# Design review: an antibody Fv against a bacterial surface layer protein

An aspartate in a loop of the target, held between heavy-chain arginines, is the most distinctive residue of this site. The target is a bacterial surface layer protein A domain-containing protein, possibly just one domain of it. All structures and binding outcomes here are computational predictions, and none comes from an assay.

Target sequence: MKHRFLVTAMASIMLLGGTGAVSAVTAQPVQAISKHSWHWHEVKTTKDVKVYKLRYPLYKAPKFSFWLAKGSYVDVRYFGNNHYYEVRGDLGRGTHIVKGSSTRWFRNA

Starting Fv: VH: QVQLVQSGAEVKKPGSSVKVSCKASGGIFDDNAVHWVRQAPGQGLEWIGRIGTMTGNTNYNQKFKGRATITADKSTSTAYMELSSLRSEDTAVYYCARFGVSIDYDRTYWGQGTLVTVSS VL: QIQLTQSPSSLSASVGDRVTITCSASSSNIELYWYQQKPGKAPKAWIYHTNKLASGVPSRFSGSGSGTDYTLTISSLQPEDFATYYCQQSEHLPWTFGGGTKVEIK

Structure prediction before any mutation:
Amino acid sequence: MKHRFLVTAMASIMLLGGTGAVSAVTAQPVQAISKHSWHWHEVKTTKDVKVYKLRYPLYKAPKFSFWLAKGSYVDVRYFGNNHYYEVRGDLGRGTHIVKGSSTRWFRNA
Amino acid sequence: QVQLVQSGAEVKKPGSSVKVSCKASGGIFDDNAVHWVRQAPGQGLEWIGRIGTMTGNTNYNQKFKGRATITADKSTSTAYMELSSLRSEDTAVYYCARFGVSIDYDRTYWGQGTLVTVSS
Amino acid sequence: QIQLTQSPSSLSASVGDRVTITCSASSSNIELYWYQQKPGKAPKAWIYHTNKLASGVPSRFSGSGSGTDYTLTISSLQPEDFATYYCQQSEHLPWTFGGGTKVEIK
């Protein structure tokens, strides 16, 4: 299957009251979301990356906006047909993107 | 302008819990993490944890694992931090904060702080 | 976790003095920030990404460093610079702060 990147993750909290009072809840595996998921998912950046802002009409080239700092938490979603990630997280007005298909600038959070 | 407004000061007994709120107001609620940081009287700053406000993903300082619970309610633009099994050394000012992600400009905001006093 | 060691823990200086505060990290590959805090107030972002001044920060402040060693410098100390300064790293969880440097004006 071409889309083996999605792993559903389920986590249960083990609750322990006093000595011997509470039943344990079994932890369930949590499925990881693919780095190239077209659904919003949170990431942590592992290097500084350029962020561009889309211009309208969309045939105009995106304009450089700012450098996104290494170690930042943002949400991303990937558009395979367009070869970019859309990024959100208090970035200001407009649609912000990171160009390209590389998965090496972030780690899923 | 975005502001982070926290709930008021609290006095708690040892062994109890406290839940501090942090509401984003005065602007557009953005999809960014809310962090919690505390400062005991006369002491430095200590990171408690964070929550991604859209995803609900959390990370905690191991020191607070099992005692701290951070939540968010996107519909009210409010984050919460609950600390259980309180001790006197948990007496501190508790801050919520949002940290900017840009190298080129700063969009960092801090709440005004919430004093939590734990005493018998 | 990453330890940040600030030096000195406190200092007293005269108006006009050059002041340097250091922050040493236990590991490299960090993003370093500086905060100013006055008594009874929340910390304020002061310097981000090692050397970028936050909005409204006077140009007498500067930041530098790389790897494990970072500095905050005030070229000519002013009365309003009396505060505690903290370094902070955001690359590795948990986020950690330095112990702070209290700057007092003589």

Binder residues carry HC for the heavy chain or LC for the light chain, and unprefixed residues belong to the target. Numbering runs sequentially along each chain rather than by an antibody scheme.

The aspartate is D90, which forms salt bridges with HC R98 and HC R107. CDR-H3 runs along F66 to A69, CDR-H2 faces E42, and CDR-L1 lies near D48 and K70.

## Trial 1: HC N59->V/HC Y105->I

With HC N59->V/HC Y105->I in place, the binder is predicted to fall far short of the starting design, and no reliable pose emerges. HC Y105 in CDR-H3 rests against F66, whereas HC N59 has no steady target contact. Lost aromatic packing is the likelier cause, though the mutations are not separated.

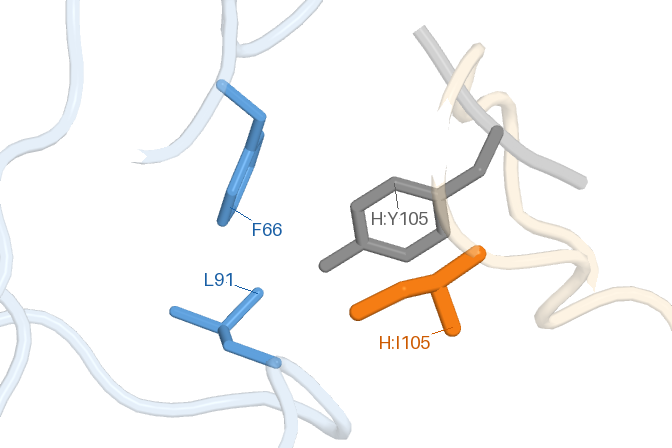
HC Y105->I overlaid on the earlier pose near F66 and L91, with the old side chain gray, the new one orange and target residues blue. Each close-up shows one of several predicted models, with close polar atoms joined by dashes; a bond that most other predictions lack is treated as absent in the text.

## Trial 2: HC R50->N

This trial tries HC R50->N, and modelled binding drops sharply. The CDR-H2 arginine forms a salt bridge with E42 and lies against Y73. Asparagine is neutral and much shorter, so it probably supplies neither interaction, and the variant cannot be placed with confidence.

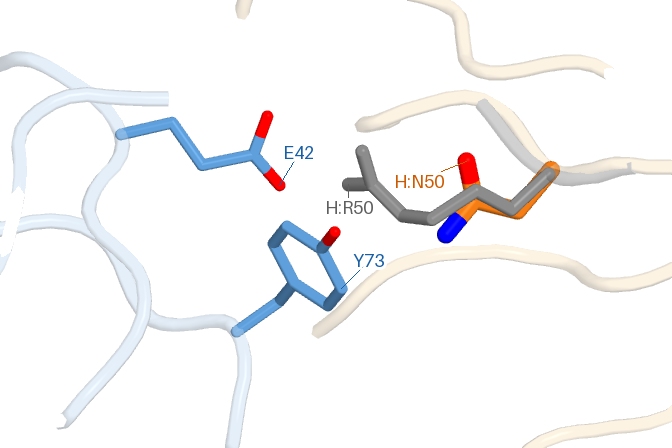
HC R50->N overlaid on the earlier pose, with E42 and Y73.

## Trial 3: HC R50->D/HC G52->R/HC I103->M/HC R107->I

Against the target, the HC R50->D/HC G52->R/HC I103->M/HC R107->I variant is predicted to perform far worse than the current lead. Its pose is uncertain. It removes arginines that pair with E42 and D90, adds bulk beside E42, and changes the side chain covering D48, W67 and A69. Losing HC R50 may be damaging enough by itself.

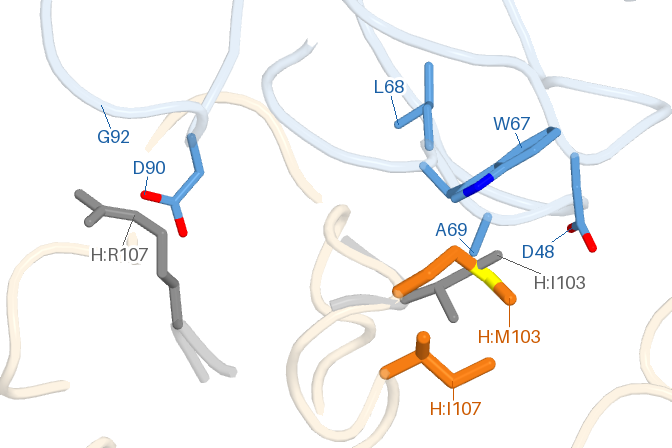
HC I103->M/HC R107->I with D48, W67, A69 and D90.

## Trial 4: HC R50->S/LC E31->D

In the HC R50->S/LC E31->D variant, computed binding is far weaker than in the current lead, with no dependable pose. Serine cannot replace the salt bridge to E42, and the CDR-L1 mutation keeps a negative charge at a position near D48. The result again suggests a need for HC R50.

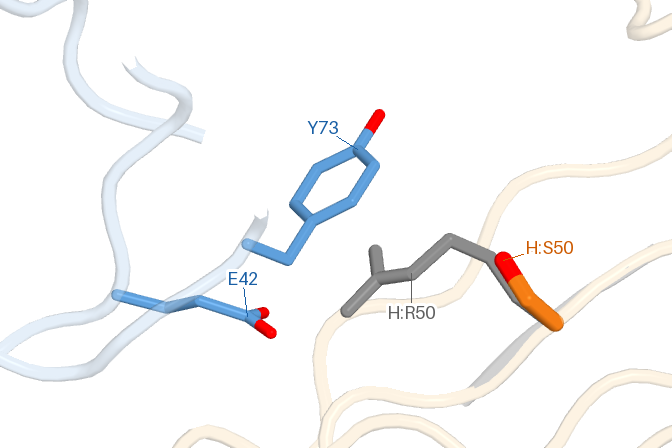
HC R50->S overlaid on the earlier pose, with E42 and Y73.

## Trial 5: HC S102->T/HC R107->I

The verdict on HC S102->T/HC R107->I is that it is expected to bind much worse. No clear binding mode appears. Isoleucine cannot reproduce the arginine's salt bridge with D90 or its hydrogen bond to that residue's backbone, while threonine adds a branch where serine meets F66. Either could be responsible.

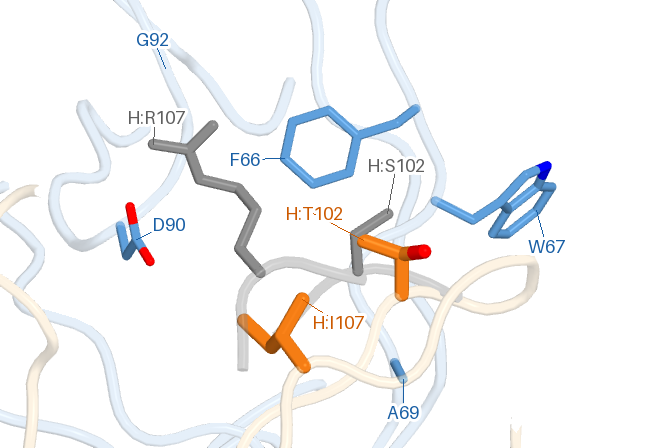
HC S102->T/HC R107->I with F66, W67 and D90.

## Trial 6: HC D31->L

With HC D31->L in place, the target is predicted to be engaged better than by the current lead. The CDR-H1 aspartate contacts G89 and shares a backbone hydrogen bond with it. Leucine leans on D90 instead, and HC N32 gains packing against Y73 and V74. Removing a negative charge near D90 may also help. This variant becomes the current lead.

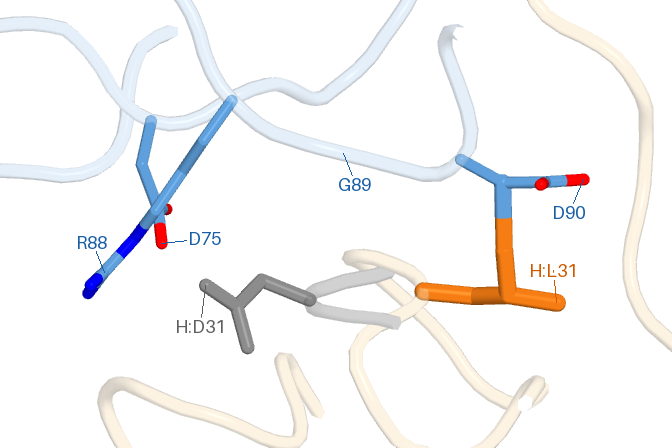
HC D31->L with R88, G89 and D90.

## Trial 7: HC L31->D/HC M54->F/HC N57->R/LC E31->Y

With HC L31->D/HC M54->F/HC N57->R/LC E31->Y in place, the binder roughly matches the current lead in predicted binding. HC D31 pairs with R88, HC F54 reaches W40 as well as R88, and HC R57 turns a hydrogen bond with E42 into a salt bridge. LC Y31 hydrogen-bonds to D48.

However, like charge returns beside D90, and HC N32 leaves Y73 and V74. Gains and costs may cancel, and the mutations are not kept.

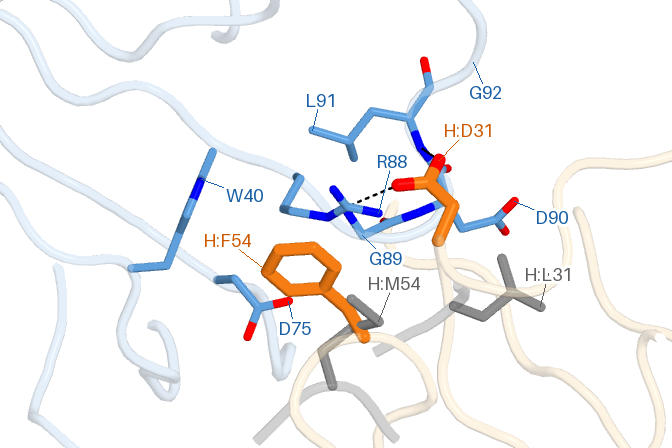
HC L31->D/HC M54->F with W40, R88, G89 and D90.

## Trial 8: HC S102->G

With HC S102->G tried alone, modelled binding falls steeply and the pose becomes unreliable. The serine sits against F66, between CDR-H3 residues whose backbones bond to A69 and W67. Glycine removes the side chain and adds flexibility, which may unsettle this pairing.

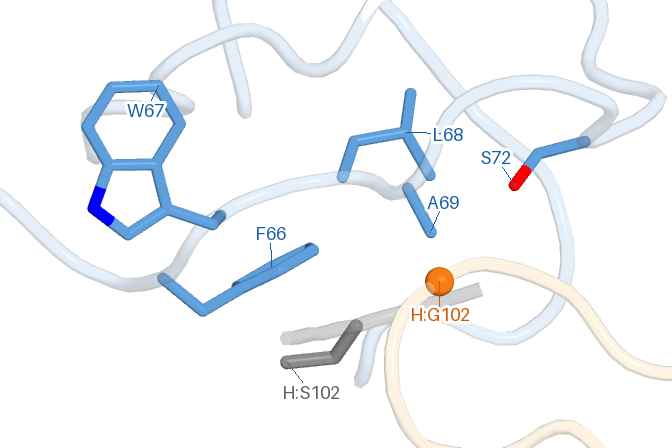
HC S102->G with F66, W67 and A69.

## Trial 9: HC L31->N/LC E31->T

Against the target, HC L31->N/LC E31->T is predicted to perform better than the current lead. HC N31 exchanges leucine's packing on D90 for contact with R88 and G89, plus backbone hydrogen bonds to G89 and D90. HC N32 loses Y73 and V74. LC T31 only grazes K70, but it removes a negative charge near D48. Either mutation could account for the gain, and both carry forward.

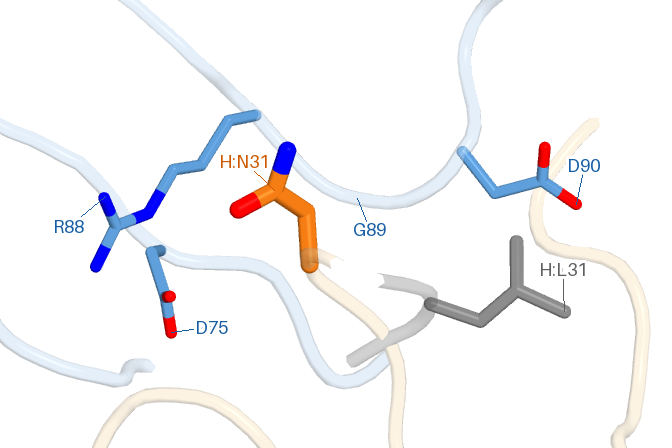
HC L31->N with R88, G89 and D90.

## Trial 10: HC I28->T/HC N31->L

In the HC I28->T/HC N31->L variant, computed binding is stronger than in the current lead. HC L31 returns to D90 and gives up the asparagine's backbone bonds. HC D30 now bonds to the D90 backbone and contacts R88, although it also approaches the like-charged D75.

HC position 28 only brushes D90 before and after, so the gain may reflect how CDR-H1 settles as a whole. Both mutations are kept.

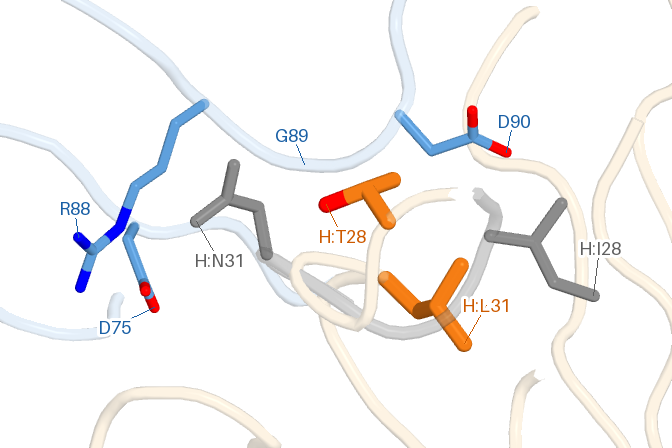
HC I28->T/HC N31->L with D75, R88 and D90.

## Trial 11: HC T55->S/HC N57->R/HC S102->G/HC R107->T

For HC T55->S/HC N57->R/HC S102->G/HC R107->T, the prediction is much poorer binding, without a trustworthy pose. The variant alters CDR-H2 residues that hydrogen-bond to E42 and removes an arginine from D90. It also repeats the glycine mutation that is costly alone, so the other mutations cannot be judged individually.

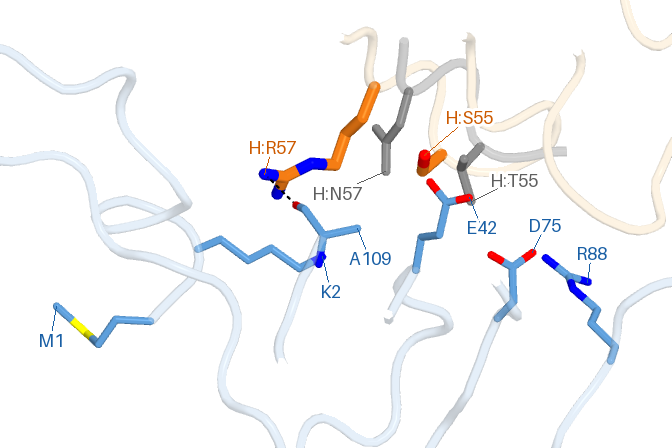
HC T55->S/HC N57->R with E42, D75 and R88.

## Trial 12: LC N29->D/LC L32->I/LC S90->H/LC W95->F

With LC N29->D/LC L32->I/LC S90->H/LC W95->F in place, modelled engagement of the target improves on the current lead. In CDR-L1, LC D29 converts a hydrogen bond with K70 into a salt bridge. LC I32 has no steady contact, while LC H90 and LC F95 in CDR-L3 merely skim G71 and Y73, respectively. HC T55 loses its hydrogen bond to E42.

The new charge pair is a plausible explanation, but it is not tested alone. All four mutations carry forward.

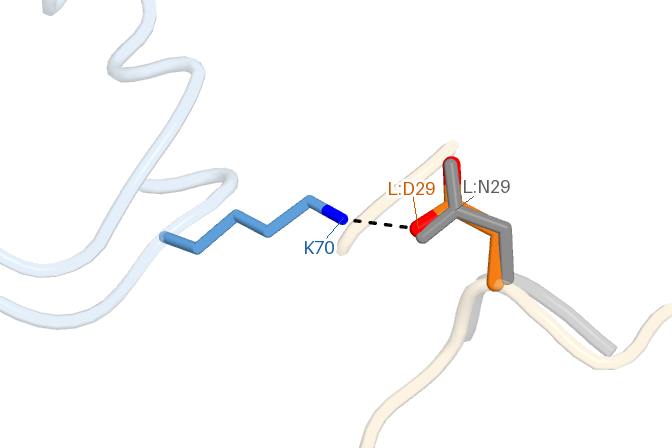
LC N29->D with K70.

## Trial 13: HC R98->N/HC I103->P

With HC R98->N/HC I103->P in place, the binder is predicted to underperform the current lead by a wide margin, and its placement is uncertain. Asparagine cannot keep the salt bridge with D90. Proline lacks an amide hydrogen and restricts the backbone, which could break the pairing with W67.

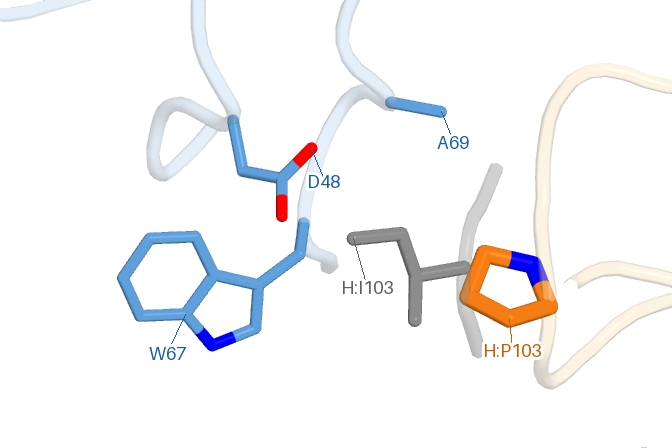
HC I103->P overlaid on the earlier pose, with D48, W67 and A69.

## Trial 14: HC N32->M/HC V101->F/HC I103->A/LC E91->T

This trial tries HC N32->M/HC V101->F/HC I103->A/LC E91->T, and computed binding drops heavily. HC M32 loses the hydrogen bond to the R88 backbone. HC F101 leaves L68 and V74 for G71, and HC A103 no longer reaches D48 or A69. LC T91 keeps its backbone bond to K44 but shifts from G71 to K70.

Backbone bonds to W67 and A69 survive, suggesting that they are insufficient without well-fitted side chains.

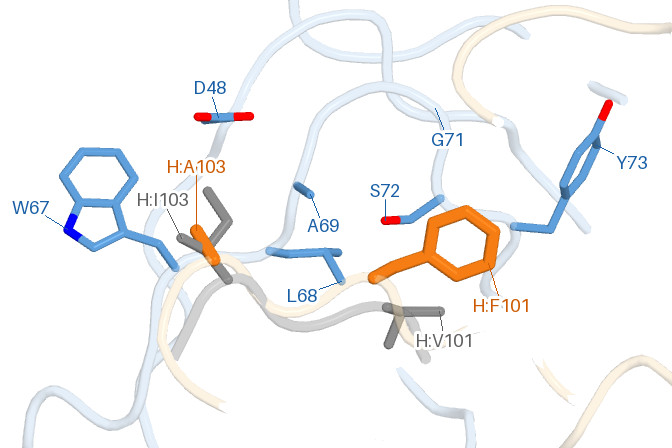
HC V101->F/HC I103->A with D48, W67, L68, A69 and G71.

## Trial 15: HC G52->H/HC I103->R/LC D29->Y/LC H92->Q

In the HC G52->H/HC I103->R/LC D29->Y/LC H92->Q variant, predicted binding is far weaker than in the current lead. HC H52 gains a hydrogen bond to D75, HC R103 adds a salt bridge with D48, and LC Q92 stays peripheral. Meanwhile, LC Y29 gives up the salt bridge with K70, and HC D30 loses R88 and D90. These mixed changes do not readily explain so large a drop.

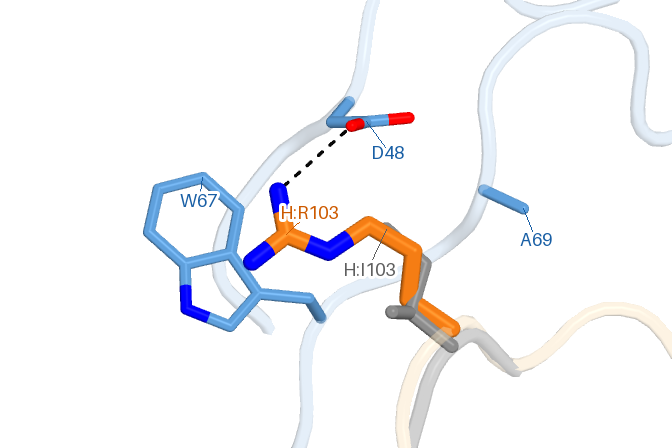
HC I103->R with D48, W67 and A69.

## Trial 16: HC M54->E/LC D29->E

The verdict on HC M54->E/LC D29->E is that it is expected to bind about as well as the current lead. HC E54 keeps methionine's contact with R88 and adds a salt bridge, while the longer LC E29 loses the salt bridge with K70. The effects may offset each other, and neither mutation is kept.

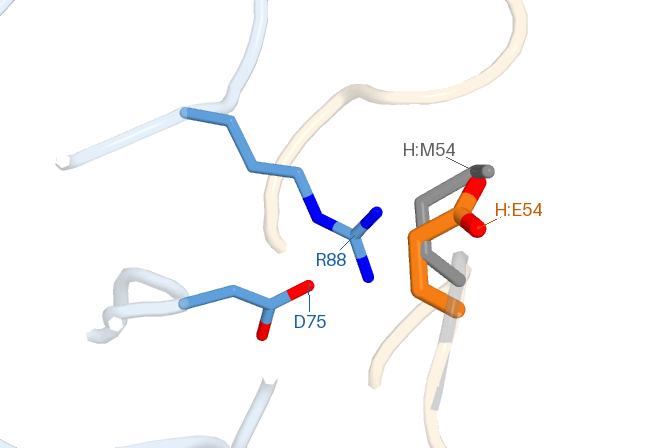
HC M54->E with D75 and R88.

## The final design

The best design is the trial 12 variant, predicted to bind far better than the start and with a confidently modelled interface. It carries HC I28->T/HC D31->L and LC N29->D/LC E31->T/LC L32->I/LC S90->H/LC W95->F.

Final Fv: VH: QVQLVQSGAEVKKPGSSVKVSCKASGGTFDLNAVHWVRQAPGQGLEWIGRIGTMTGNTNYNQKFKGRATITADKSTSTAYMELSSLRSEDTAVYYCARFGVSIDYDRTYWGQGTLVTVSS VL: QIQLTQSPSSLSASVGDRVTITCSASSSDITIYWYQQKPGKAPKAWIYHTNKLASGVPSRFSGSGSGTDYTLTISSLQPEDFATYYCQQHEHLPFTFGGGTKVEIK

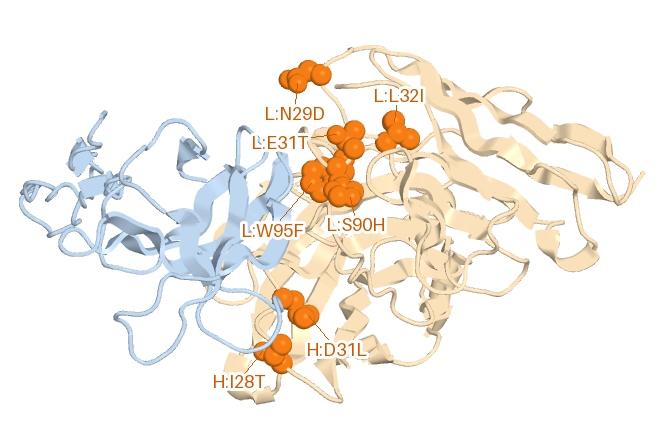
The final complex, with the target pale blue, the binder pale orange and side chains that differ from the start as orange spheres.

## What this target wants

The predictions favor arginines facing E42 and D90. HC R50, at E42, is supported by an isolated mutation. HC R98 and HC R107, at D90, are replaced only in combinations, all of which fare far worse.

Along F66 to A69, they favor backbone pairing supported by closely fitting side chains: aliphatic HC V101 and HC I103, small HC S102 and aromatic HC Y105. Only the serine is tested alone. At the edges, the best combination has threonine at HC 28 and leucine at HC 31 beside D90, aspartate at LC 29 facing K70, and a neutral residue at LC 31.

The predictions argue against shortening those arginines, putting glycine or proline in the paired stretch of CDR-H3, or greatly resizing its aliphatic residues. Extra salt bridges are no guarantee of better predicted binding when existing contacts are lost in exchange.